Designing a minibinder against an MmcQ/YjbR family DNA-binding protein

This site asks a binder to cover a small hydrophobic patch while living beside many carboxylates. Leucine and isoleucine side chains on the target's helices offer nonpolar surface, but they are flanked by aspartates and glutamates, which are costly to bury without polar partners. The target is an MmcQ/YjbR family DNA-binding protein from Lactobacillaceae, possibly a single domain of it.

Target sequence: MTRADIISYCVNEYNAVVDHPFKHYPHYAAIRHPNGKWFALVLDVPADRLGRNGHEVLDVVDLKVDPELNAILQEQPGFLPGYHMNKTHWISAVLPDWNTVDQLADLIEGSFNATK

The starting binder has 93 residues: SRRVRENRTFNTVRTLMKMYLREKAREKGIRLSKEDFELAGDKLAFYAHYRLLEAMRRAGEPVSEEEPREAYEAFRRVVLPPEVLEKVREALR

Modelled complex:
């Protein structure tokens, strides 16, 4: 799964607005409510920064998740504690580990609703 | 059902049940609409939450008699069309 898949899904389902507000990280994308508050952040991160072998740059999406659910998910493959975010309230999904947006859709909805 | 839907543990179970059902349906090539996934996920979550609350009461936890009753009522109010129920059963088999 690619960042384009996540971005397209959020635009279509939530009328999301996407921008690149980080001058030093031009590929970081903020996915925002129409009111401007972001509910997902797409990052490009070297694999070794994610605790993986190699230096391949991997896309992750950061999502806001209730602490109880977050603790459960962080024990599962394809998830990591929120990169650059509060680790209790945010989770990172490593996009190459997932086949389709539908696998993450319920978490995306949760982040959208938690950030209104 | 509003009080049940506001419960943090219920919402965790609901999210996990929906994600699990989506994955199992995908593995078996079973197609459900977005609406059908929502209905099925809610129904499964209400029942699981009811079972959890009943188990907590048997263990002596301070859970009122009303809480499991409300969860069971919420479970019953979600009616799946027979075709959807069969697909859900097949996905989870």
């Amino acid at each position: 799964m690619t960042r384009a898949d996540i971005i397209s899904y959020c635009v279509n389902e939530y009328n999301a607005v996407v921008d690149h507000p980080f001058k030093h990280y031009p590929h970081y994308a903020a996915i925002r409510h129409p009111n401007g508050k972001w509910f997902a952040l797409v990052l490009d991160v070297p694999a070794d920064r994610l605790g993986r072998n190699g230096h391949e740059v991997l896309d992750v999406v950061d999502l806001k998740v209730d602490p109880e659910l977050n603790a459960i998910l962080q024990e599962q493959p394809g998830f990591l504690p929120g990169y650059h975010m509060n680790k209790t309230h945010w989770i990172s999904a490593v996009l190459p580990d997932w086949n389709t947006v539908d696998q993450l859709a319920d978490l995306i909805e949760g982040s959208f609703n938690a950030t209104k | 059902s509003r009080r049940v839907r506001e419960n943090r543990t219920f919402n965790t179970v609901r999210t996990l049940m929906k994600m699990y059902l989506r994955e199992k349906a995908r593995e078996k090539g079973i197609r459900l609409s977005k609406e059908d996934f929502e209905l099925a996920g809610d129904k499964l979550a209400f029942y699981a939450h009811y079972r959890l609350l009943e188990a907590m009461r048997r263990a002596g936890e301070p859970v009122s008699e009303e809480e499991p009753r409300e969860a069971y009522e919420a479970f019953r109010r979600v009616v799946l069309p027979p075709e959807v129920l069969e697909k859900v059963r097949e996905a989870l088999r």

All structures and binding outcomes described here are computed, and none is a laboratory measurement. Each candidate is made from the best design so far, initially the starting binder, and compared with it. Substitutions are always in the binder.

Candidate 1. Glutamate replaces Arg8, glutamine Leu16, phenylalanine Lys18 and lysine Arg26. On the target, Arg8 forms a salt bridge with Asp66, Leu16 rests on Leu69 and Ile72, Lys18 pairs with Asp106 and Glu109, and Arg26 grazes Asn99 and Gln103. Basically, this set pushes predicted binding downward, and it is dropped. No reliable bound arrangement emerges. Losing positive charges and a hydrophobic contact could both hurt, but the effects cannot be separated.

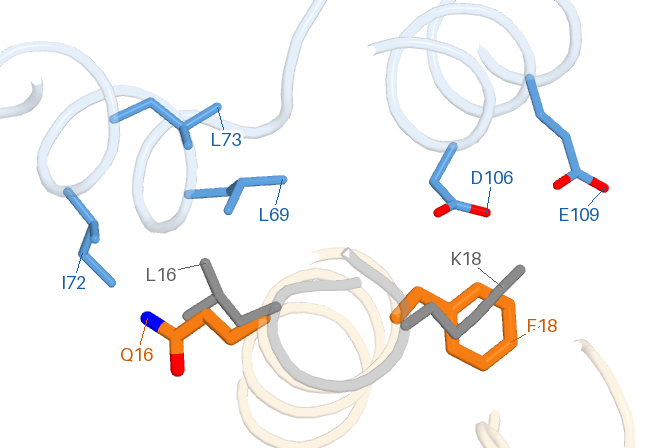
Glutamine in place of Leu16 and phenylalanine in place of Lys18 are overlaid on the earlier pose near target Leu69, Ile72, Leu73, Asp106 and Glu109, with old side chains gray, new ones orange and target residues blue. Only one of the repeated predictions is pictured each time, with dashes for its possible hydrogen bonds; the description keeps to bonds found in a majority of the models.

Candidate 2. Methionine takes the place of Leu16, which sits in the first helix against target Leu69 and Ile72. Predicted binding strength seems lower than for the starting design, so leucine stays. Again the complex cannot be modelled with confidence. Methionine is hydrophobic too, which suggests that leucine's compact, branched shape matters here.

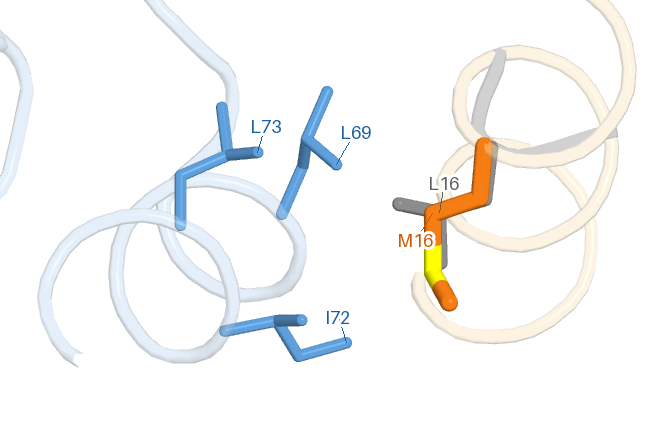
Methionine in place of Leu16 is overlaid on the earlier pose beside target Leu69, Ile72 and Leu73.

Candidate 3. Proline replaces Asn7, a loop residue ahead of the first helix with no lasting target contact. Here's the takeaway for this substitution: predicted binding improves, and proline is kept. Pro7 lies against target Ile72, while target Glu68 gains hydrogen bonds to the binder's Thr12 and to the backbone of Arg8 and Thr9. Proline restricts backbone rotation, so it probably holds the loop in a shape that presents these donors.

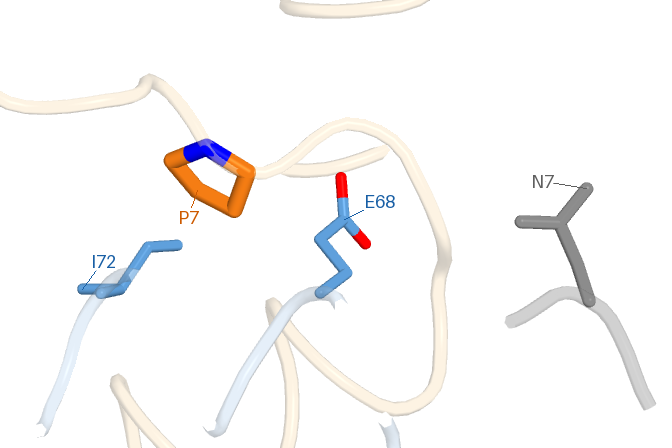
Proline in place of Asn7 is shown near target Glu68 and Ile72, with the old binder overlaid on the new pose.

Candidate 4. Leucine replaces Glu6, which only brushes target Glu68 and Ile72, and arginine replaces Glu65, a third-helix residue without steady target contact. Basically, the pair pushes computed binding upward, and both carry forward. Leu6 remains peripheral and Arg65 makes no lasting contact. Less negative charge may suit an acidic target, though neither substitution can be credited alone.

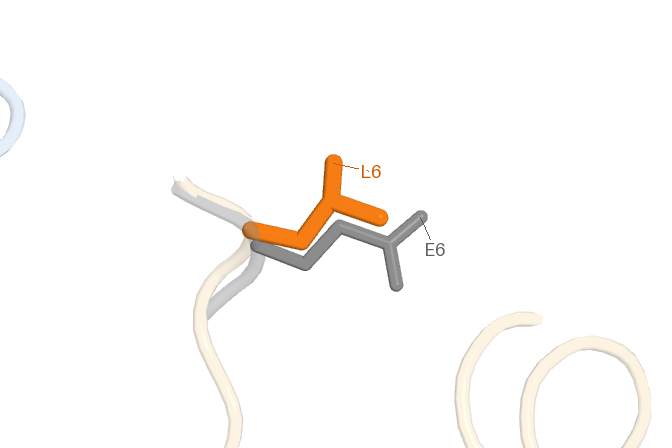
Leucine in place of Glu6 is shown, with no target residue close enough to draw.

Candidate 5. This variant has leucine in place of Ala25, asparagine in place of Arg26, tyrosine in place of Phe37 and glutamate in place of Arg51. Arg26 lightly touches target Thr100 and Gln103, and the others have no steady contact. Modelled binding seems stronger than for the best design so far, and all four are retained. Tyr37 packs against target Asp106 and hydrogen-bonds to it, Asn26 grazes Asp102, and Leu25 and Glu51 stay off the target. The binder's Arg22 also gains a hydrogen bond to the Asp102 backbone, and its Lys34 a salt bridge to Glu109. The tyrosine hydroxyl is a plausible contributor, but it is not isolated.

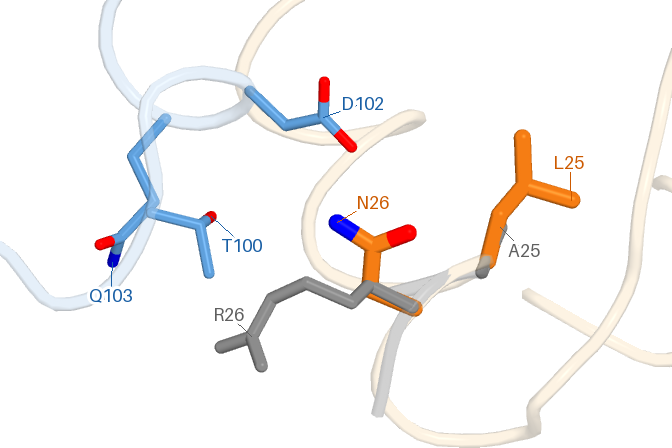
Asparagine in place of Arg26 and leucine in place of Ala25 are shown near target Thr100, Asp102 and Gln103.

Candidate 6. Leucine replaces Asp42 and phenylalanine replaces His49, both second-helix residues without lasting target contact. The takeaway is that predicted binding improves, and this becomes the best design so far. Neither new residue engages the target. The binder's Arg22 trades its salt bridge with Asp106 and its backbone hydrogen bond for a salt bridge with target Asp102, which Asn26 now hydrogen-bonds, while Lys34 releases Glu109. The effect is presumably indirect, perhaps through the packing of the binder's helices.

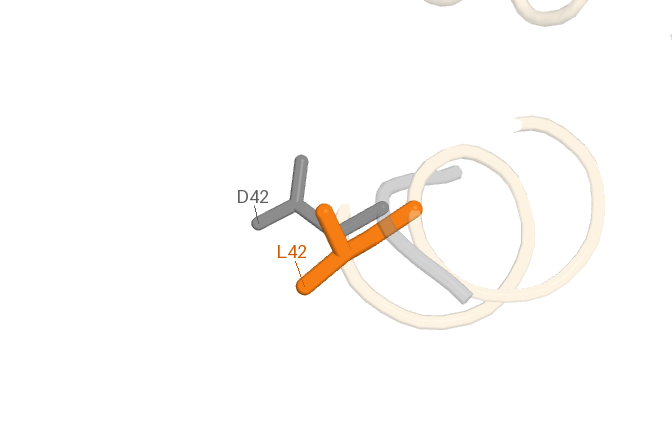
Leucine in place of Asp42 is shown, with no target residue near enough to appear.

Candidate 7. Tyrosine goes in place of Leu16, which covers target Leu69 and Ile72. Basically, this pushes predicted binding sharply downward, and leucine is kept. Tyr16 retains Ile72 but loses Leu69. The binder's Met19 reaches target Leu73, and Asn26 loses its hydrogen bond to Asp102. The large ring probably fits poorly and shifts how the helix sits.

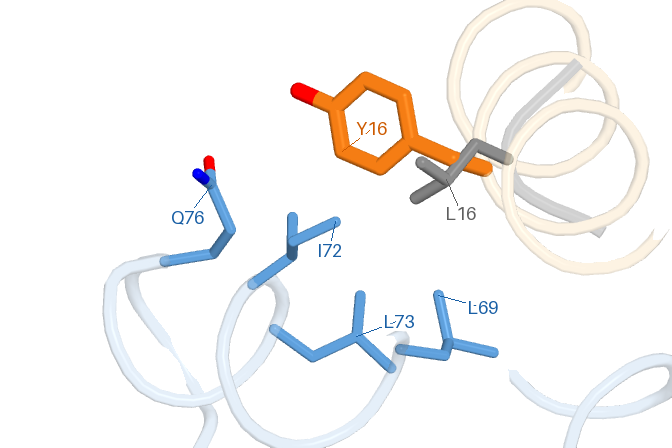
Tyrosine in place of Leu16 is shown with target Leu69, Ile72, Leu73 and Gln76.

Candidate 8. Lysine replaces Arg8, whose backbone hydrogen-bonds to target Glu68. Expected binding strength seems about level with the best design so far, which stays unchanged. Lys8 makes the same backbone bond and preserves the positive charge, so the particular shape of arginine appears to matter little.

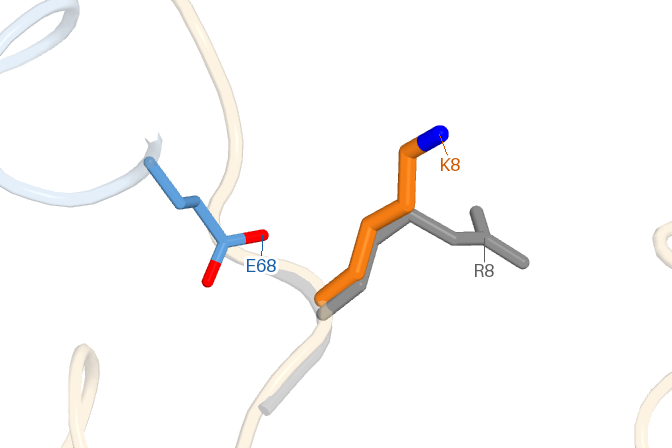
Lysine in place of Arg8 is shown beside target Glu68.

Candidate 9. Glutamine replaces Glu38, whose negative charge in the second helix lies close to target Asp106 and Glu109. Here's the takeaway: predicted binding holds roughly steady, and the substitution is not adopted. Gln38 hydrogen-bonds to Glu109, the binder's Met19 packs against Asp106, and Arg22 switches its salt bridge from Asp102 to Asp106. Removing the like charge looks attractive, but the repulsion may be weak, or the rearrangement may offset the gain.

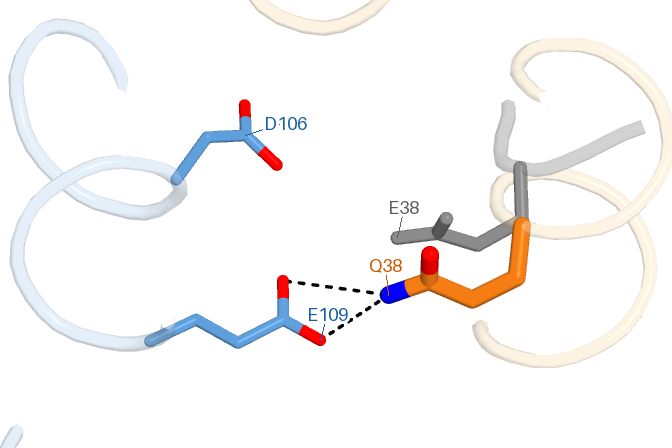
Glutamine in place of Glu38 is shown with target Asp106 and Glu109.

Candidate 10. Phenylalanine replaces Arg5, which skims target Ile72 and Glu75, and leucine replaces Arg22, the salt-bridge partner of target Asp102. Basically, the pair pushes modelled binding downward and is set aside. Phe5 packs against Ala71 and Ile72, Leu22 against Asp102 and Gln103, and the binder's Met19 against Phe79. However, the salt bridge disappears, along with Asn26's hydrogen bond to Asp102 and Tyr37's hold on Asp106. The added nonpolar contact apparently cannot repay these losses, though neither substitution is isolated.

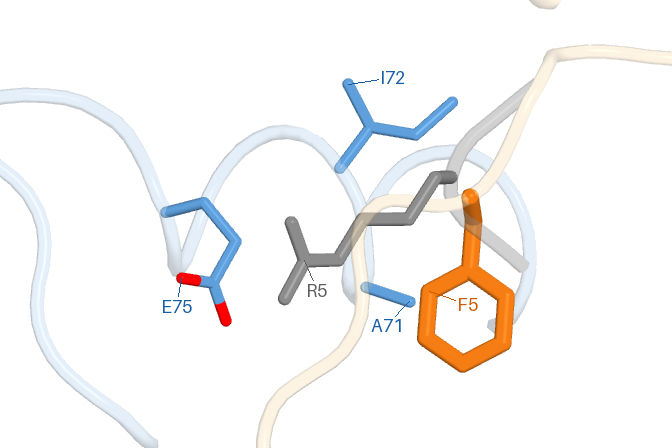
Phenylalanine in place of Arg5 is shown with target Ala71, Ile72 and Glu75.

Candidate 11. Glutamate goes in place of Arg22, which lies against target Asp102 and pairs with its charge. Predicted binding seems weaker than for the best design so far, so arginine stays. Glu22 packs against Asp102 and Gln103, and the binder's Asn26 loses its hydrogen bond. Turning an attraction to Asp102 into a repulsion is the likely cost.

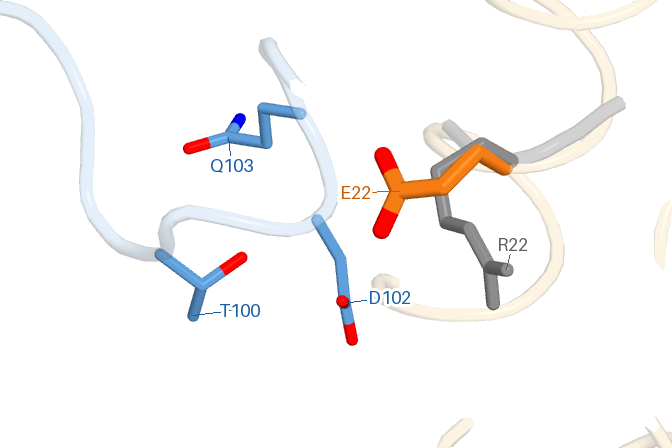
Glutamate in place of Arg22 is shown with target Thr100, Asp102 and Gln103.

Candidate 12. Valine replaces Leu6, a loop residue in slight contact with target Glu68 and Ile72. The takeaway is that computed binding holds about steady, and leucine remains. Val6 is just as peripheral, which may explain why a smaller hydrophobic side chain makes little difference.

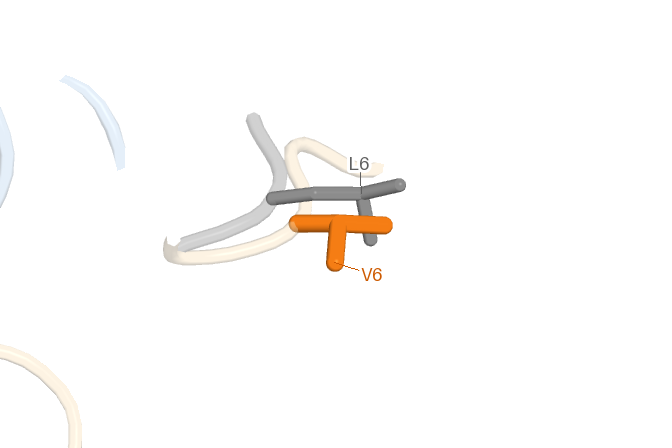
Valine in place of Leu6 is shown, with no target residue within drawing distance.

Candidate 13. Asparagine returns in place of Pro7, which rests on target Ile72, and phenylalanine in place of Tyr37, which packs against and hydrogen-bonds to target Asp106. Basically, these reversions push predicted binding far downward, and neither is kept. Asn7 has no steady contact, and Glu68 loses its hydrogen bonds to Thr12 and the loop backbone. Phe37 merely grazes Asp106, although the binder's Arg22 gains a salt bridge there. The loop's response fits the role inferred for proline, while the hydroxyl's share of the loss remains uncertain.

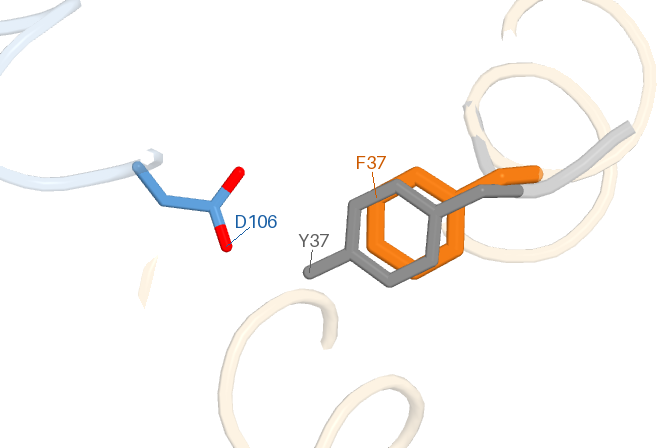
Phenylalanine in place of Tyr37 is shown beside target Asp106.

Candidate 14. Asparagine replaces Arg22 and with it the salt bridge to target Asp102. Modelled binding strength seems lower than for the best design so far, and arginine is retained. Asn22 hydrogen-bonds to both the side chain and the backbone of Asp102. A short neutral donor apparently cannot stand in for a long, positively charged side chain.

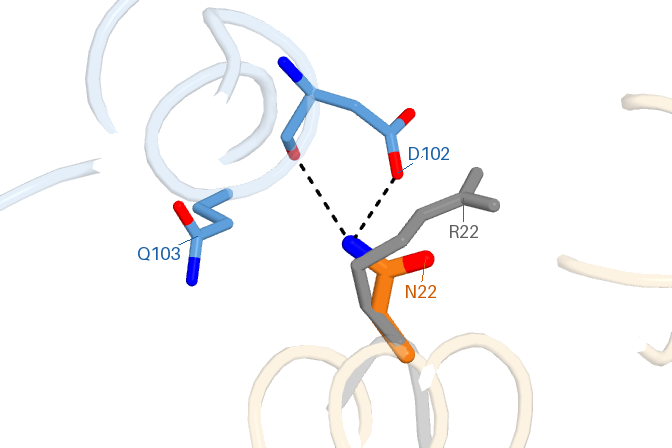
Asparagine in place of Arg22 is shown with target Asp102 and Gln103.

Candidate 15. Tyrosine replaces Arg5, asparagine Pro7, isoleucine Thr12 and glycine Ala74. On the target, Arg5 skims Ile72 and Glu75, Pro7 rests on Ile72, and Thr12 hydrogen-bonds to Glu68 while packing against it and Leu69. Ala74, in the third helix, has no steady contact. Here's the takeaway: predicted binding deteriorates, and the set is dropped. Tyr5, Asn7 and Gly74 make no lasting contacts, and Ile12 packs against Asp66, Glu68 and Leu69 but has no hydroxyl. The binder's Arg8 gains salt bridges to Asp66 and Glu68, yet the hydrogen bonds from Arg8 and Thr9 to Glu68 vanish. Their loss is a likely cause, though no single substitution can be blamed.

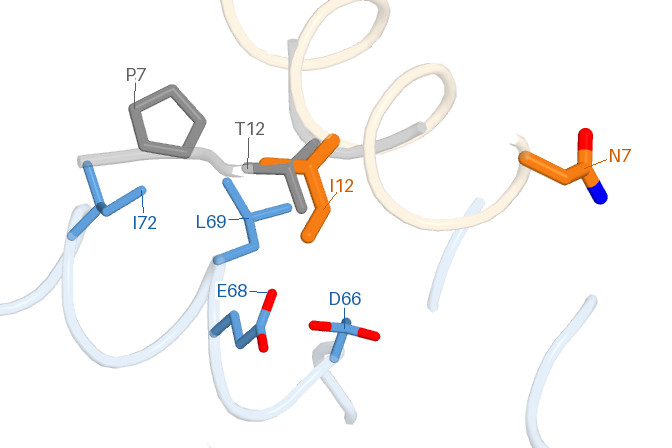
Isoleucine in place of Thr12 and asparagine in place of Pro7 are shown with target Asp66, Glu68, Leu69 and Ile72.

Candidate 16. Valine goes in place of Arg5, at the fringe of target Ile72 and Glu75. Basically, it leaves expected binding about where it was, and it is not carried forward. Val5 does pack against Ile72, but this edge contact seems to offer no net benefit.

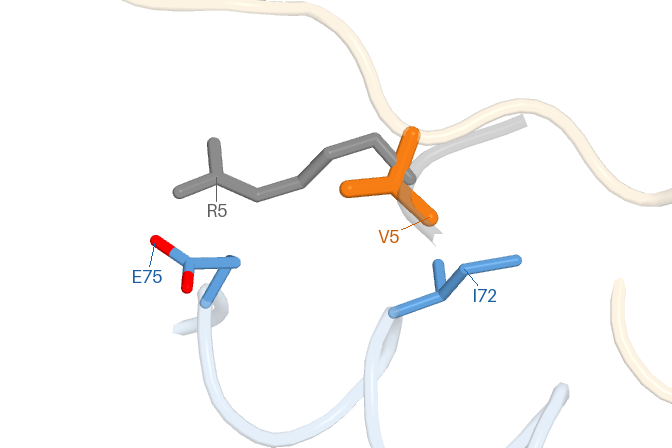
Valine in place of Arg5 is shown with target Ile72 and Glu75.

Candidate 17. Lysine replaces Arg8, whose backbone bonds to target Glu68, and arginine replaces Leu16, which packs against target Leu69 and Ile72. Predicted binding seems far weaker than for the best design so far, and both are discarded. No dependable pose is found. Because Lys8 alone changes little, Arg16 is the probable cause, placing a long, charged side chain on hydrophobic surface.

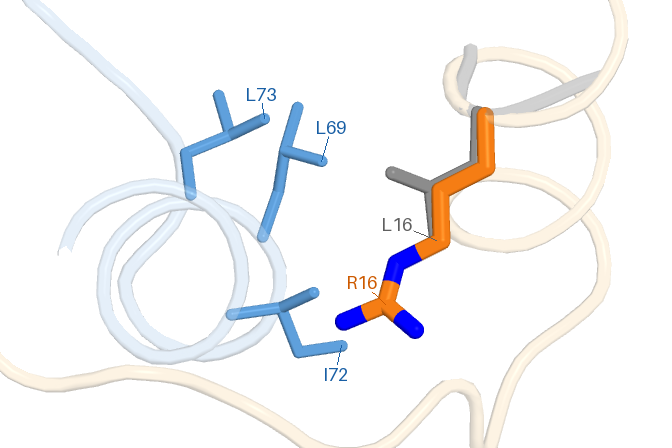
Arginine in place of Leu16 is overlaid on the earlier pose beside target Leu69, Ile72 and Leu73.

Candidate 18. Phenylalanine takes the place of Leu16 against target Leu69 and Ile72. The takeaway is that computed binding deteriorates greatly, so leucine stays. Phe16 keeps both contacts and adds Leu73. The binder's Arg22 gains bonds to Asp106 and the Asp102 backbone, while Asn26 loses its hydrogen bond. The contacts alone do not explain so large a drop, but as with tyrosine, the ring may disturb the seating of the helix.

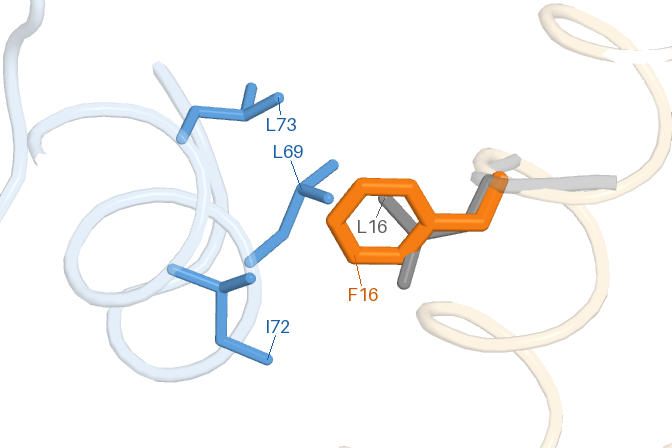
Phenylalanine in place of Leu16 is shown with target Leu69, Ile72 and Leu73.

The best design overall is candidate 6, which carries Leu6, Pro7, Leu25, Asn26, Tyr37, Leu42, Phe49, Glu51 and Arg65. It is predicted to bind far better than the starting design, and its interface is modelled with confidence.

Final sequence: SRRVRLPRTFNTVRTLMKMYLREKLNEKGIRLSKEDYELAGLKLAFYAFYELLEAMRRAGEPVSREEPREAYEAFRRVVLPPEVLEKVREALR

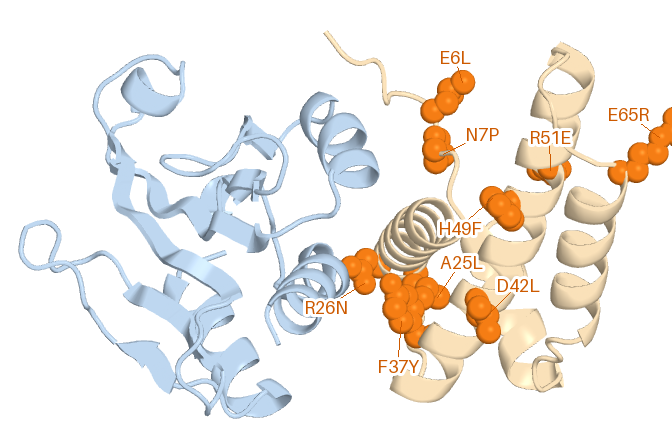
The whole final complex is shown with the target pale blue, the binder pale orange and side chains that differ from the start as orange spheres.

For the target's hydrophobic patch, the predictions favor leucine at binder position 16, against Leu69 and Ile72, with Thr15 on Leu69 and Met19 on Leu107 alongside. In the loop they favor proline at position 7, resting on Ile72 and apparently setting up Thr9, Thr12 and the backbone to hydrogen-bond with Glu68.

For the other acidic residues, the predictions favor positive charges and hydrogen-bond donors. Arg22 is the best-supported choice for target Asp102, accompanied by Asn26. Tyr37 and Lys18 engage Asp106 and Lys34 pairs with Glu13, although none of these is tested alone. Binder positions 5, 6, 8 and 38 tolerate the single substitutions tried, and changes away from the interface are also worth exploring.

The predictions argue against aromatic, polar or methionine replacements for Leu16, against removing or reversing the charge of Arg22, and against giving up Pro7. Extra contacts that come at the expense of these features bring no predicted gain.